Designing a minibinder against Mucin-6

The target is human Mucin-6 (MUC6).

Target sequence: GHCSLEGGSFVTTFDARPYRFHGTCTYILLQSPQLPEDGALMAVYDKSGVSHSETSLVAVVYLSRQDKIVISQDEVVTNNGEAKWLPYKTRNITVFRQTSTHLQMATSFGLELVVQLRPIFQAYVTVGPQFRGQTRGLCGNFNGDTTDDFTTSMGIAEGTASLFVDSWRAGNCPAALERETDPCS

Starting binder: DTLRKLARVLYWLATVLAWLAERAFEAGNFEEAFELAEYAGKLIEYAIRLAAEAIKEGDTDPETEELLKEAEKLAKEVERFIAKVAEEL

In silico complex, binder last:
């Protein structure tokens, strides 16, 4: 399964459902019982300098009871808050520079994250087949059906991206701005 | 500026940890809530120190002062939350 975060605020789910949103918050991308130690993958979005209403991805965060990893354009930060030189390795996770412009987080539990640092900060999430039907968050539920990919944290399938995205906020943040009808404005 | 950028990353991590601590408290997992909140507090304190040091070293970017204010506000909120959780232990 593949989920992508591109072009500032475009998302394509594991079931290939595309959508766009604008928000300044941390959002849950992926939760699953297949992630050890209550693991979750999260995305941080912040205002971009292009327009007053546009936002873009600025960091990806992996959290579990054992691992706290933040990947941003300039820093990889771990459990104790220290910036780490790459490669960085724990028992189950390795973060390394894949190319001059891309970092990769590889895991033993079927999650792989590739982050493009330049020219635009983008993220690509890959999960193994054991995750099928067992994911929740902005990357959708990975059940082969795009009609219920906008399932909220309450388990309600929504028809609009904004209600879905707002339900996955991880913090006290303003509601996301909906841009479903005009992605160029 | 390296100090401001590291402080911002620590702030983001701390906000997520504080949010998780609140979820654990709501679920009745008070030991977990306490641990997450204390860790968030330590990261916030470090972020405050880095942001303040960046200003002392001559960082004039208004984002750095805004970050310091946001981090100080979050630190107070986390302190209050830790005290609340401790009453349940």
């Amino acid at each position: 399964g593949h989920c992508s975060l591109e072009g500032g605020s475009f998302v394509t789910t594991f079931d290939a459902r595309p959508y766009r949103f604008h928000g300044t918050c941390t959002y849950i991308l992926l939760q699953s019982p297949q992630l050890p130690e209550d693991g979750a993958l999260m995305a941080v979005y912040d205002k971009s300098g292009v327009s007053h209403s546009e936002t873009s991805l600025v960091a990806v965060v992996y959290l579990s009871r054992q691992d706290k990893i933040v990947i941003s354009q300039d820093e990889v930060v771990t459990n104790n808050g220290e910036a780490k030189w790459l490669p960085y390795k724990t028992r189950n996770i390795t973060v390394f520079r894949q190319t001059s412009t891309h970092l990769q987080m590889a895991t033993s539990f079927g999650l792989e994250l590739v982050v493009q640092l330049r020219p635009i900060f983008q993220a690509y999430v890959t999960v193994g087949p054991q995750f099928r039907g067992q994911t929740r968050g902005l990357c959708g539920n990975f059940n082969g059906d795009t009609t219920d990919d906008f399932t909220t944290s309450m388990g309600i399938a929504e028809g609009t991206a904004s209600l879905f995205v707002d339900s996955w906020r991880a913090g006290n943040c303003p509601a996301a701005l909906e841009r479903e009808t005009d992605p160029c404005s | 500026d390296t100090l401001r950028k590291l402080a911002r990353v620590l702030y983001w991590l701390a906000t997520v940890l504080a949010w998780l601590a609140e979820r654990a408290f709501e679920a009745g997992n008070f030991e977990e809530a306490f641990e997450l909140a204390e860790y968030a507090g330590k990261l916030i304190e470090y972020a405050i120190r880095l942001a303040a040091e960046a200003i002392k070293e001559g960082d004039t970017d208004p984002e750095t002062e805004e970050l310091l204010k946001e981090a100080e506000k979050l630190a107070k909120e986390v302190e209050r939350f830790i005290a609340k959780v401790a009453e349940e232990l």

All structures and binding effects here are computed, and only experiments could confirm them.

1. Q: Binder Thr15, in helix 1, has no stable contact with the target. What does swapping threonine 15 to valine do? A: The design is predicted to bind worse, so the start remains the current lead. Val15 grazes target Asn172 and Pro174, while the binder shifts and loses contacts with target Val70 and Gly81. Those losses may outweigh new contacts with target Asp46 and Asp74.

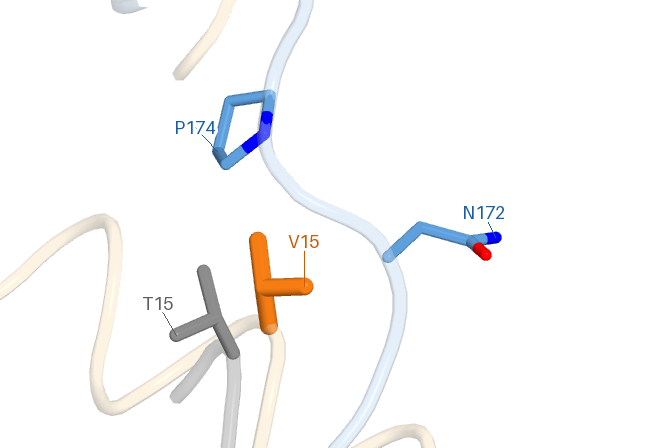
Threonine 15 to valine near target Asn172 and Pro174, with the old side chain gray, the new one orange and target residues blue. Each close-up shows one of several predicted models, with close polar atoms joined by dashes; the text goes by what most predictions agree on, which may be fewer bonds.

2. Q: Binder Val9 rests against target Val70, and binder Tyr46 brushes target Gly81. What about valine 9 to isoleucine plus tyrosine 46 to glutamate? A: The pair is predicted to be neutral and is dropped. The larger Ile9 reaches target Val70, Ser72 and Val76, while Glu46 finds no lasting partner. The effects could be small or could cancel.

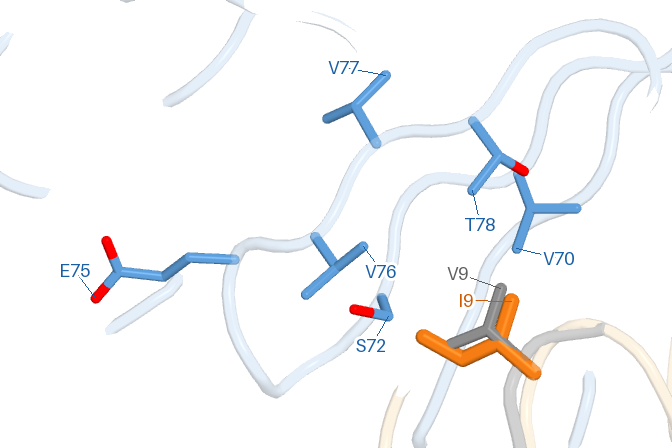
Valine 9 to isoleucine, with target residues including Val70, Ser72 and Val76.

3. Q: Binder Ala18 makes no consistent target contact. How does alanine 18 to methionine fare? A: Predicted affinity hardly changes, and alanine stays. Contacts come and go elsewhere, but the longer side chain still finds no partner, which probably explains the result.

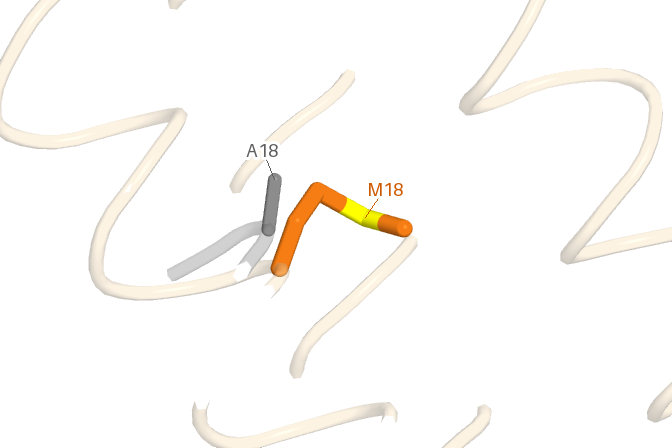
Alanine 18 to methionine, with no target residue close enough to draw.

4. Q: Binder Val16 sits against Thr26, Met42 and Leu63 on the target's strands, and binder Leu20 skims the latter two. What follows from valine 16 to isoleucine with leucine 20 to glutamate? A: A large predicted gain makes this the current lead. Ile16 meets target Thr26, Met42 and Val61, Glu20 stays peripheral, and binder Val9 adds target Val76 and Thr78. Isoleucine's extra carbon may fill this mostly hydrophobic patch better, though the step does not separate the swaps.

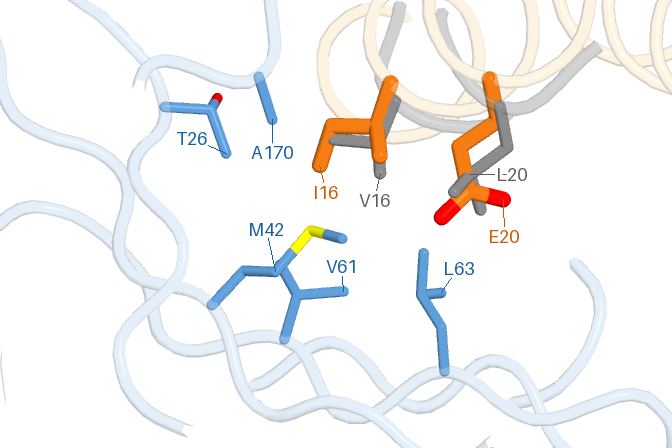
Valine 16 to isoleucine and leucine 20 to glutamate, near target Thr26, Met42, Val61 and Leu63.

5. Q: Neither Thr15 nor Glu63, in the binder's helix 3, holds a target contact. What happens with threonine 15 to alanine and glutamate 63 to glutamine? A: Predicted binding is about the same, and neither is kept. Neither new residue engages the target, so there is probably little to gain or lose.

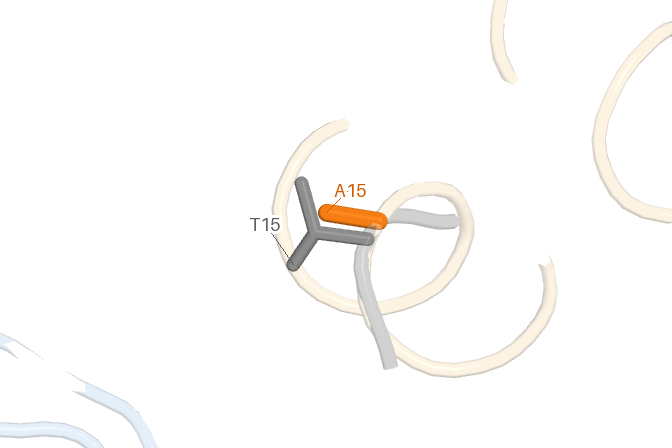
Threonine 15 to alanine, with no target residue within drawing range.

6. Q: Binder Ile16 contacts target Thr26, Met42 and Val61, while binder Thr15 has no regular partner. What about threonine 15 to valine with isoleucine 16 to valine? A: Predicted affinity falls sharply, and the current lead stands. The binder sits differently, its Val16 against target Thr26 and Ala170. Both swaps may contribute, since Val15 alone also moves the binder in step 1.

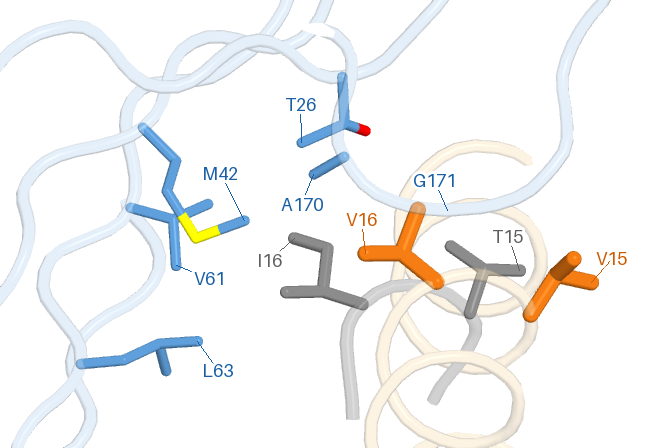
Isoleucine 16 to valine and threonine 15 to valine, with target Thr26, Met42, Val61 and Ala170.

7. Q: Binder Glu20 lightly touches target Met42 and Leu63. What does glutamate 20 to tyrosine change? A: The swap is predicted to be neutral, so glutamate stays. The aromatic ring lies against both hydrophobic residues, which suggests that extra packing at this spot counts for little.

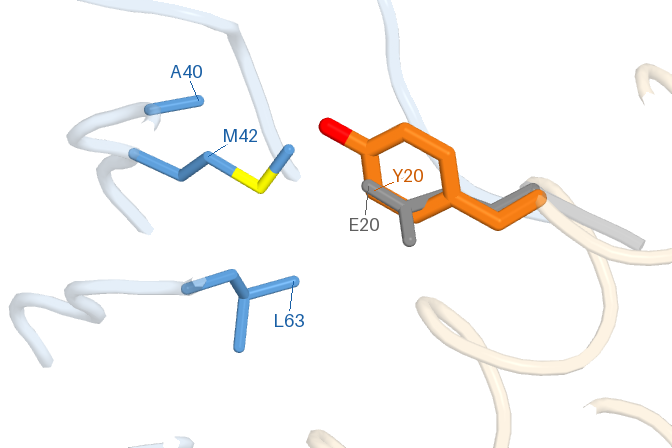
Glutamate 20 to tyrosine beside target Ala40, Met42 and Leu63.

8. Q: Binder Glu70, in helix 3, has no sustained target contact. How does the charge reversal of glutamate 70 to lysine play out? A: The design is predicted to bind slightly better and becomes the current lead. Lys70 also stays off the target, although binder Arg8 gains a salt bridge to target Asp74. Any benefit is presumably indirect, perhaps electrostatic.

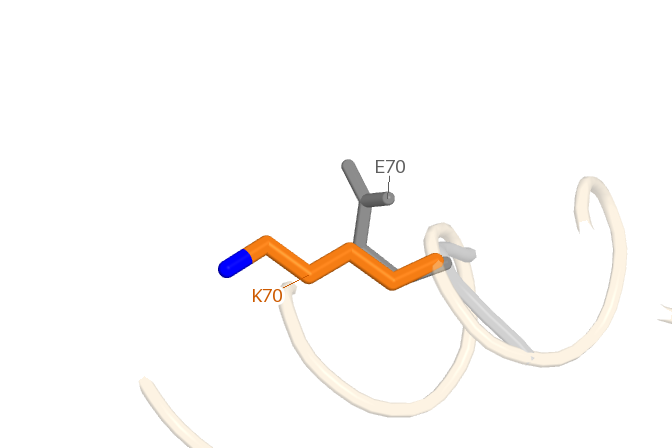
Glutamate 70 to lysine, with no target residue near enough to show.

9. Q: Binder Leu6 grazes target Val76, Thr78 and Ala83, binder Ile16 occupies the hydrophobic patch, and binder Tyr46 brushes target Gly81. What comes of leucine 6 to isoleucine, isoleucine 16 to valine and tyrosine 46 to arginine? A: Together they are predicted to diminish binding and are discarded. Ile6 slips away from target Thr78, Val16 trades target Val61 for Leu63, and Arg46 bonds with target Gly81 and Glu82. Poorer packing along helix 1 may outweigh the new polar contacts.

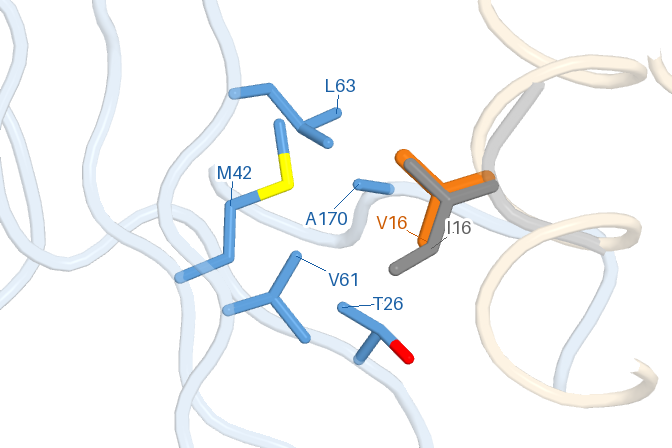
Isoleucine 16 to valine among target Thr26, Met42, Val61 and Leu63.

10. Q: Binder Tyr46, in helix 2, only skims target Gly81. What does tyrosine 46 to arginine do alone? A: Predicted affinity holds level, and tyrosine stays. Arg46 forms a hydrogen bond to the backbone of target Gly81 and a salt bridge with Glu82 in the same loop. The cost of pulling charged groups out of water may offset these bonds.

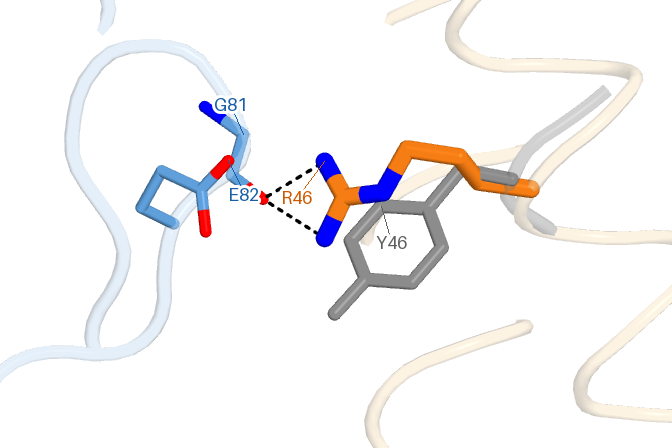
Tyrosine 46 to arginine beside target Gly81 and Glu82.

11. Q: Binder Arg8 pairs with target Asp74. The binder's Ile16 sits in its patch, its Ala18 lacks a partner, and its Tyr46 grazes target Gly81. What about arginine 8 to lysine, isoleucine 16 to valine, alanine 18 to leucine and tyrosine 46 to arginine? A: The set is predicted to be neutral and is not kept. Lys8 preserves the salt bridge, Val16 exchanges target Val61 for Leu63, Leu18 brushes target Asn172, and Arg46 repeats its loop bonds. The other swaps may compensate for the smaller residue at position 16.

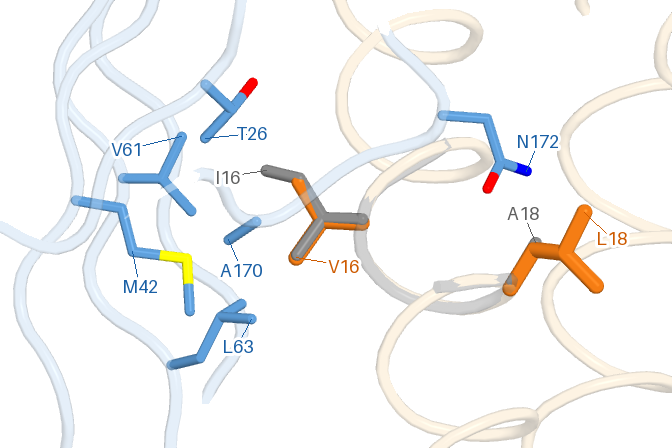
Isoleucine 16 to valine and alanine 18 to leucine, with target Thr26, Met42, Leu63 and Asn172.

12. Q: Binder Asp1 has no settled contact, while binder Ile16 meets target Thr26, Met42 and Val61. How do aspartate 1 to serine and isoleucine 16 to valine fare? A: The predicted loss is large, and both are dropped. Ser1 stays free, Val16 leaves target Thr26, and binder Leu13 and Tyr39 lose target Lys68. Position 16 is the likelier cause, since it lies in the interface.

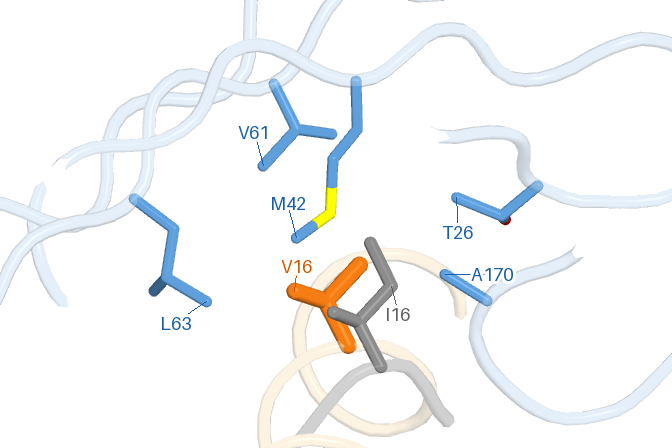
Isoleucine 16 to valine, shown with target Thr26, Met42, Val61 and Leu63.

13. Q: With binder Arg8 bridging to target Asp74 and binder Ile16 in its patch, what do arginine 8 to lysine and isoleucine 16 to valine do? A: They are predicted to be strongly deleterious, leaving the current lead in place. Lys8 keeps the bridge, but Val16 holds only target Thr26 and Met42. Step 11 includes the same swaps, so Leu18, Arg46 or both appear to cushion the loss there.

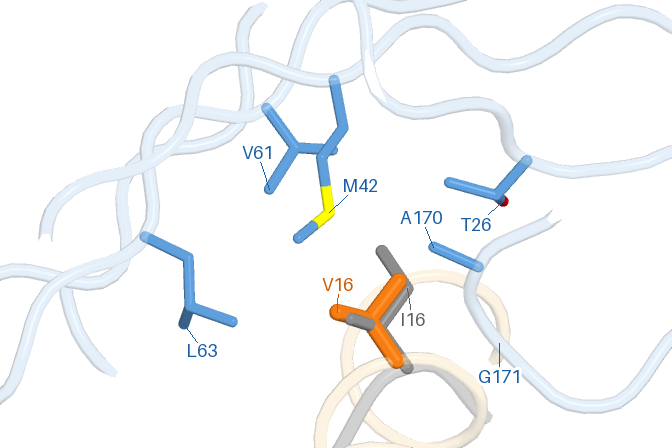
Isoleucine 16 to valine, with target residues including Thr26, Met42 and Val61.

14. Q: Binder Tyr39 leans on target Lys68 and hydrogen-bonds to the backbone of target Asn80. The binder's Thr15 is free, its Ile16 occupies the patch, and its Tyr46 skims target Gly81. What results from threonine 15 to alanine, isoleucine 16 to valine, tyrosine 39 to glutamate and tyrosine 46 to arginine? A: Predicted affinity rises slightly, making this the current lead. Ala15 remains free, and Val16 meets target Thr26, Met42 and Leu63. Glu39 forms a salt bridge with target Lys68, while Arg46 bonds to target Gly81 and Glu82. These charge pairs on helix 2 may make up for the smaller valine, though no single swap can take the credit.

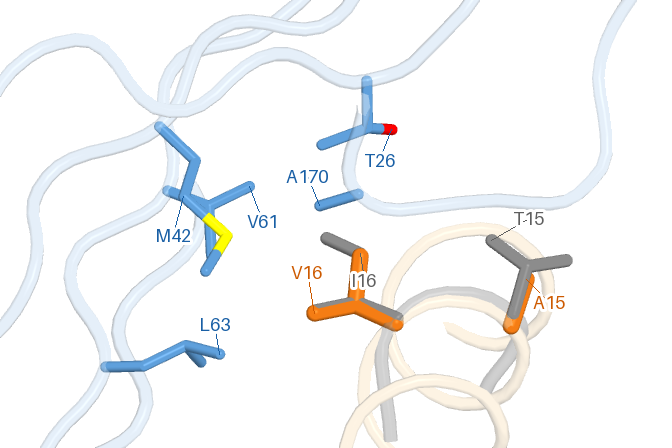
Isoleucine 16 to valine and threonine 15 to alanine, with target Thr26, Met42, Val61 and Leu63.

The design from step 14 is the best overall and is predicted to bind far better than the start. It carries Ala15, Glu20, Glu39, Arg46 and Lys70, with position 16 back at valine.

Final binder: DTLRKLARVLYWLAAVLAWEAERAFEAGNFEEAFELAEEAGKLIERAIRLAAEAIKEGDTDPETEELLKKAEKLAKEVERFIAKVAEEL

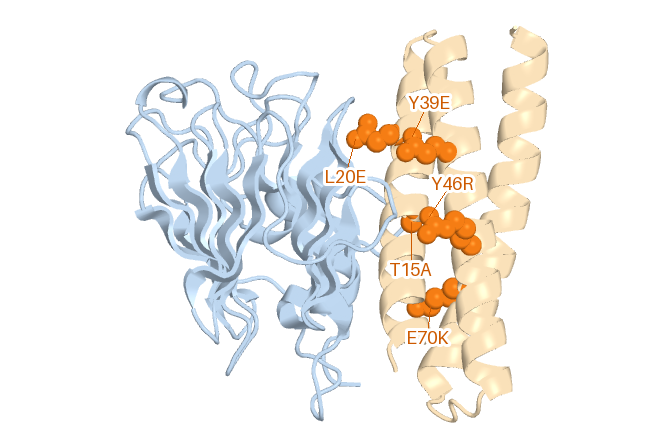
The final complex, with the target pale blue, the binder pale orange and side chains that differ from the start as orange spheres.

For this target, the predictions favor a hydrophobic face on binder helix 1. Its Val9 covers target Val70, Val76 and Thr78, its Trp12 meets target Val44, Val58 and Ala59, and its Trp19 lies against target Ala170 and Gly171. Binder Leu10 touches target Gly81, while binder Leu13 and Leu17 rest against target Lys68. Around that face, the best model matches charges: binder Arg8 with target Asp74, binder Glu39 with target Lys68, and binder Arg46 with target Glu82, although Arg46 alone is predicted to be neutral.

Binder position 16 appears especially sensitive and generally favors isoleucine. Every return to valine without Arg46 brings a large predicted loss, whereas combinations with Arg46 range from a loss to a slight gain. The predictions therefore argue against shrinking this residue without support elsewhere, and against valine at binder position 15. They show little reward for simply adding bulk at binder positions 18 or 20.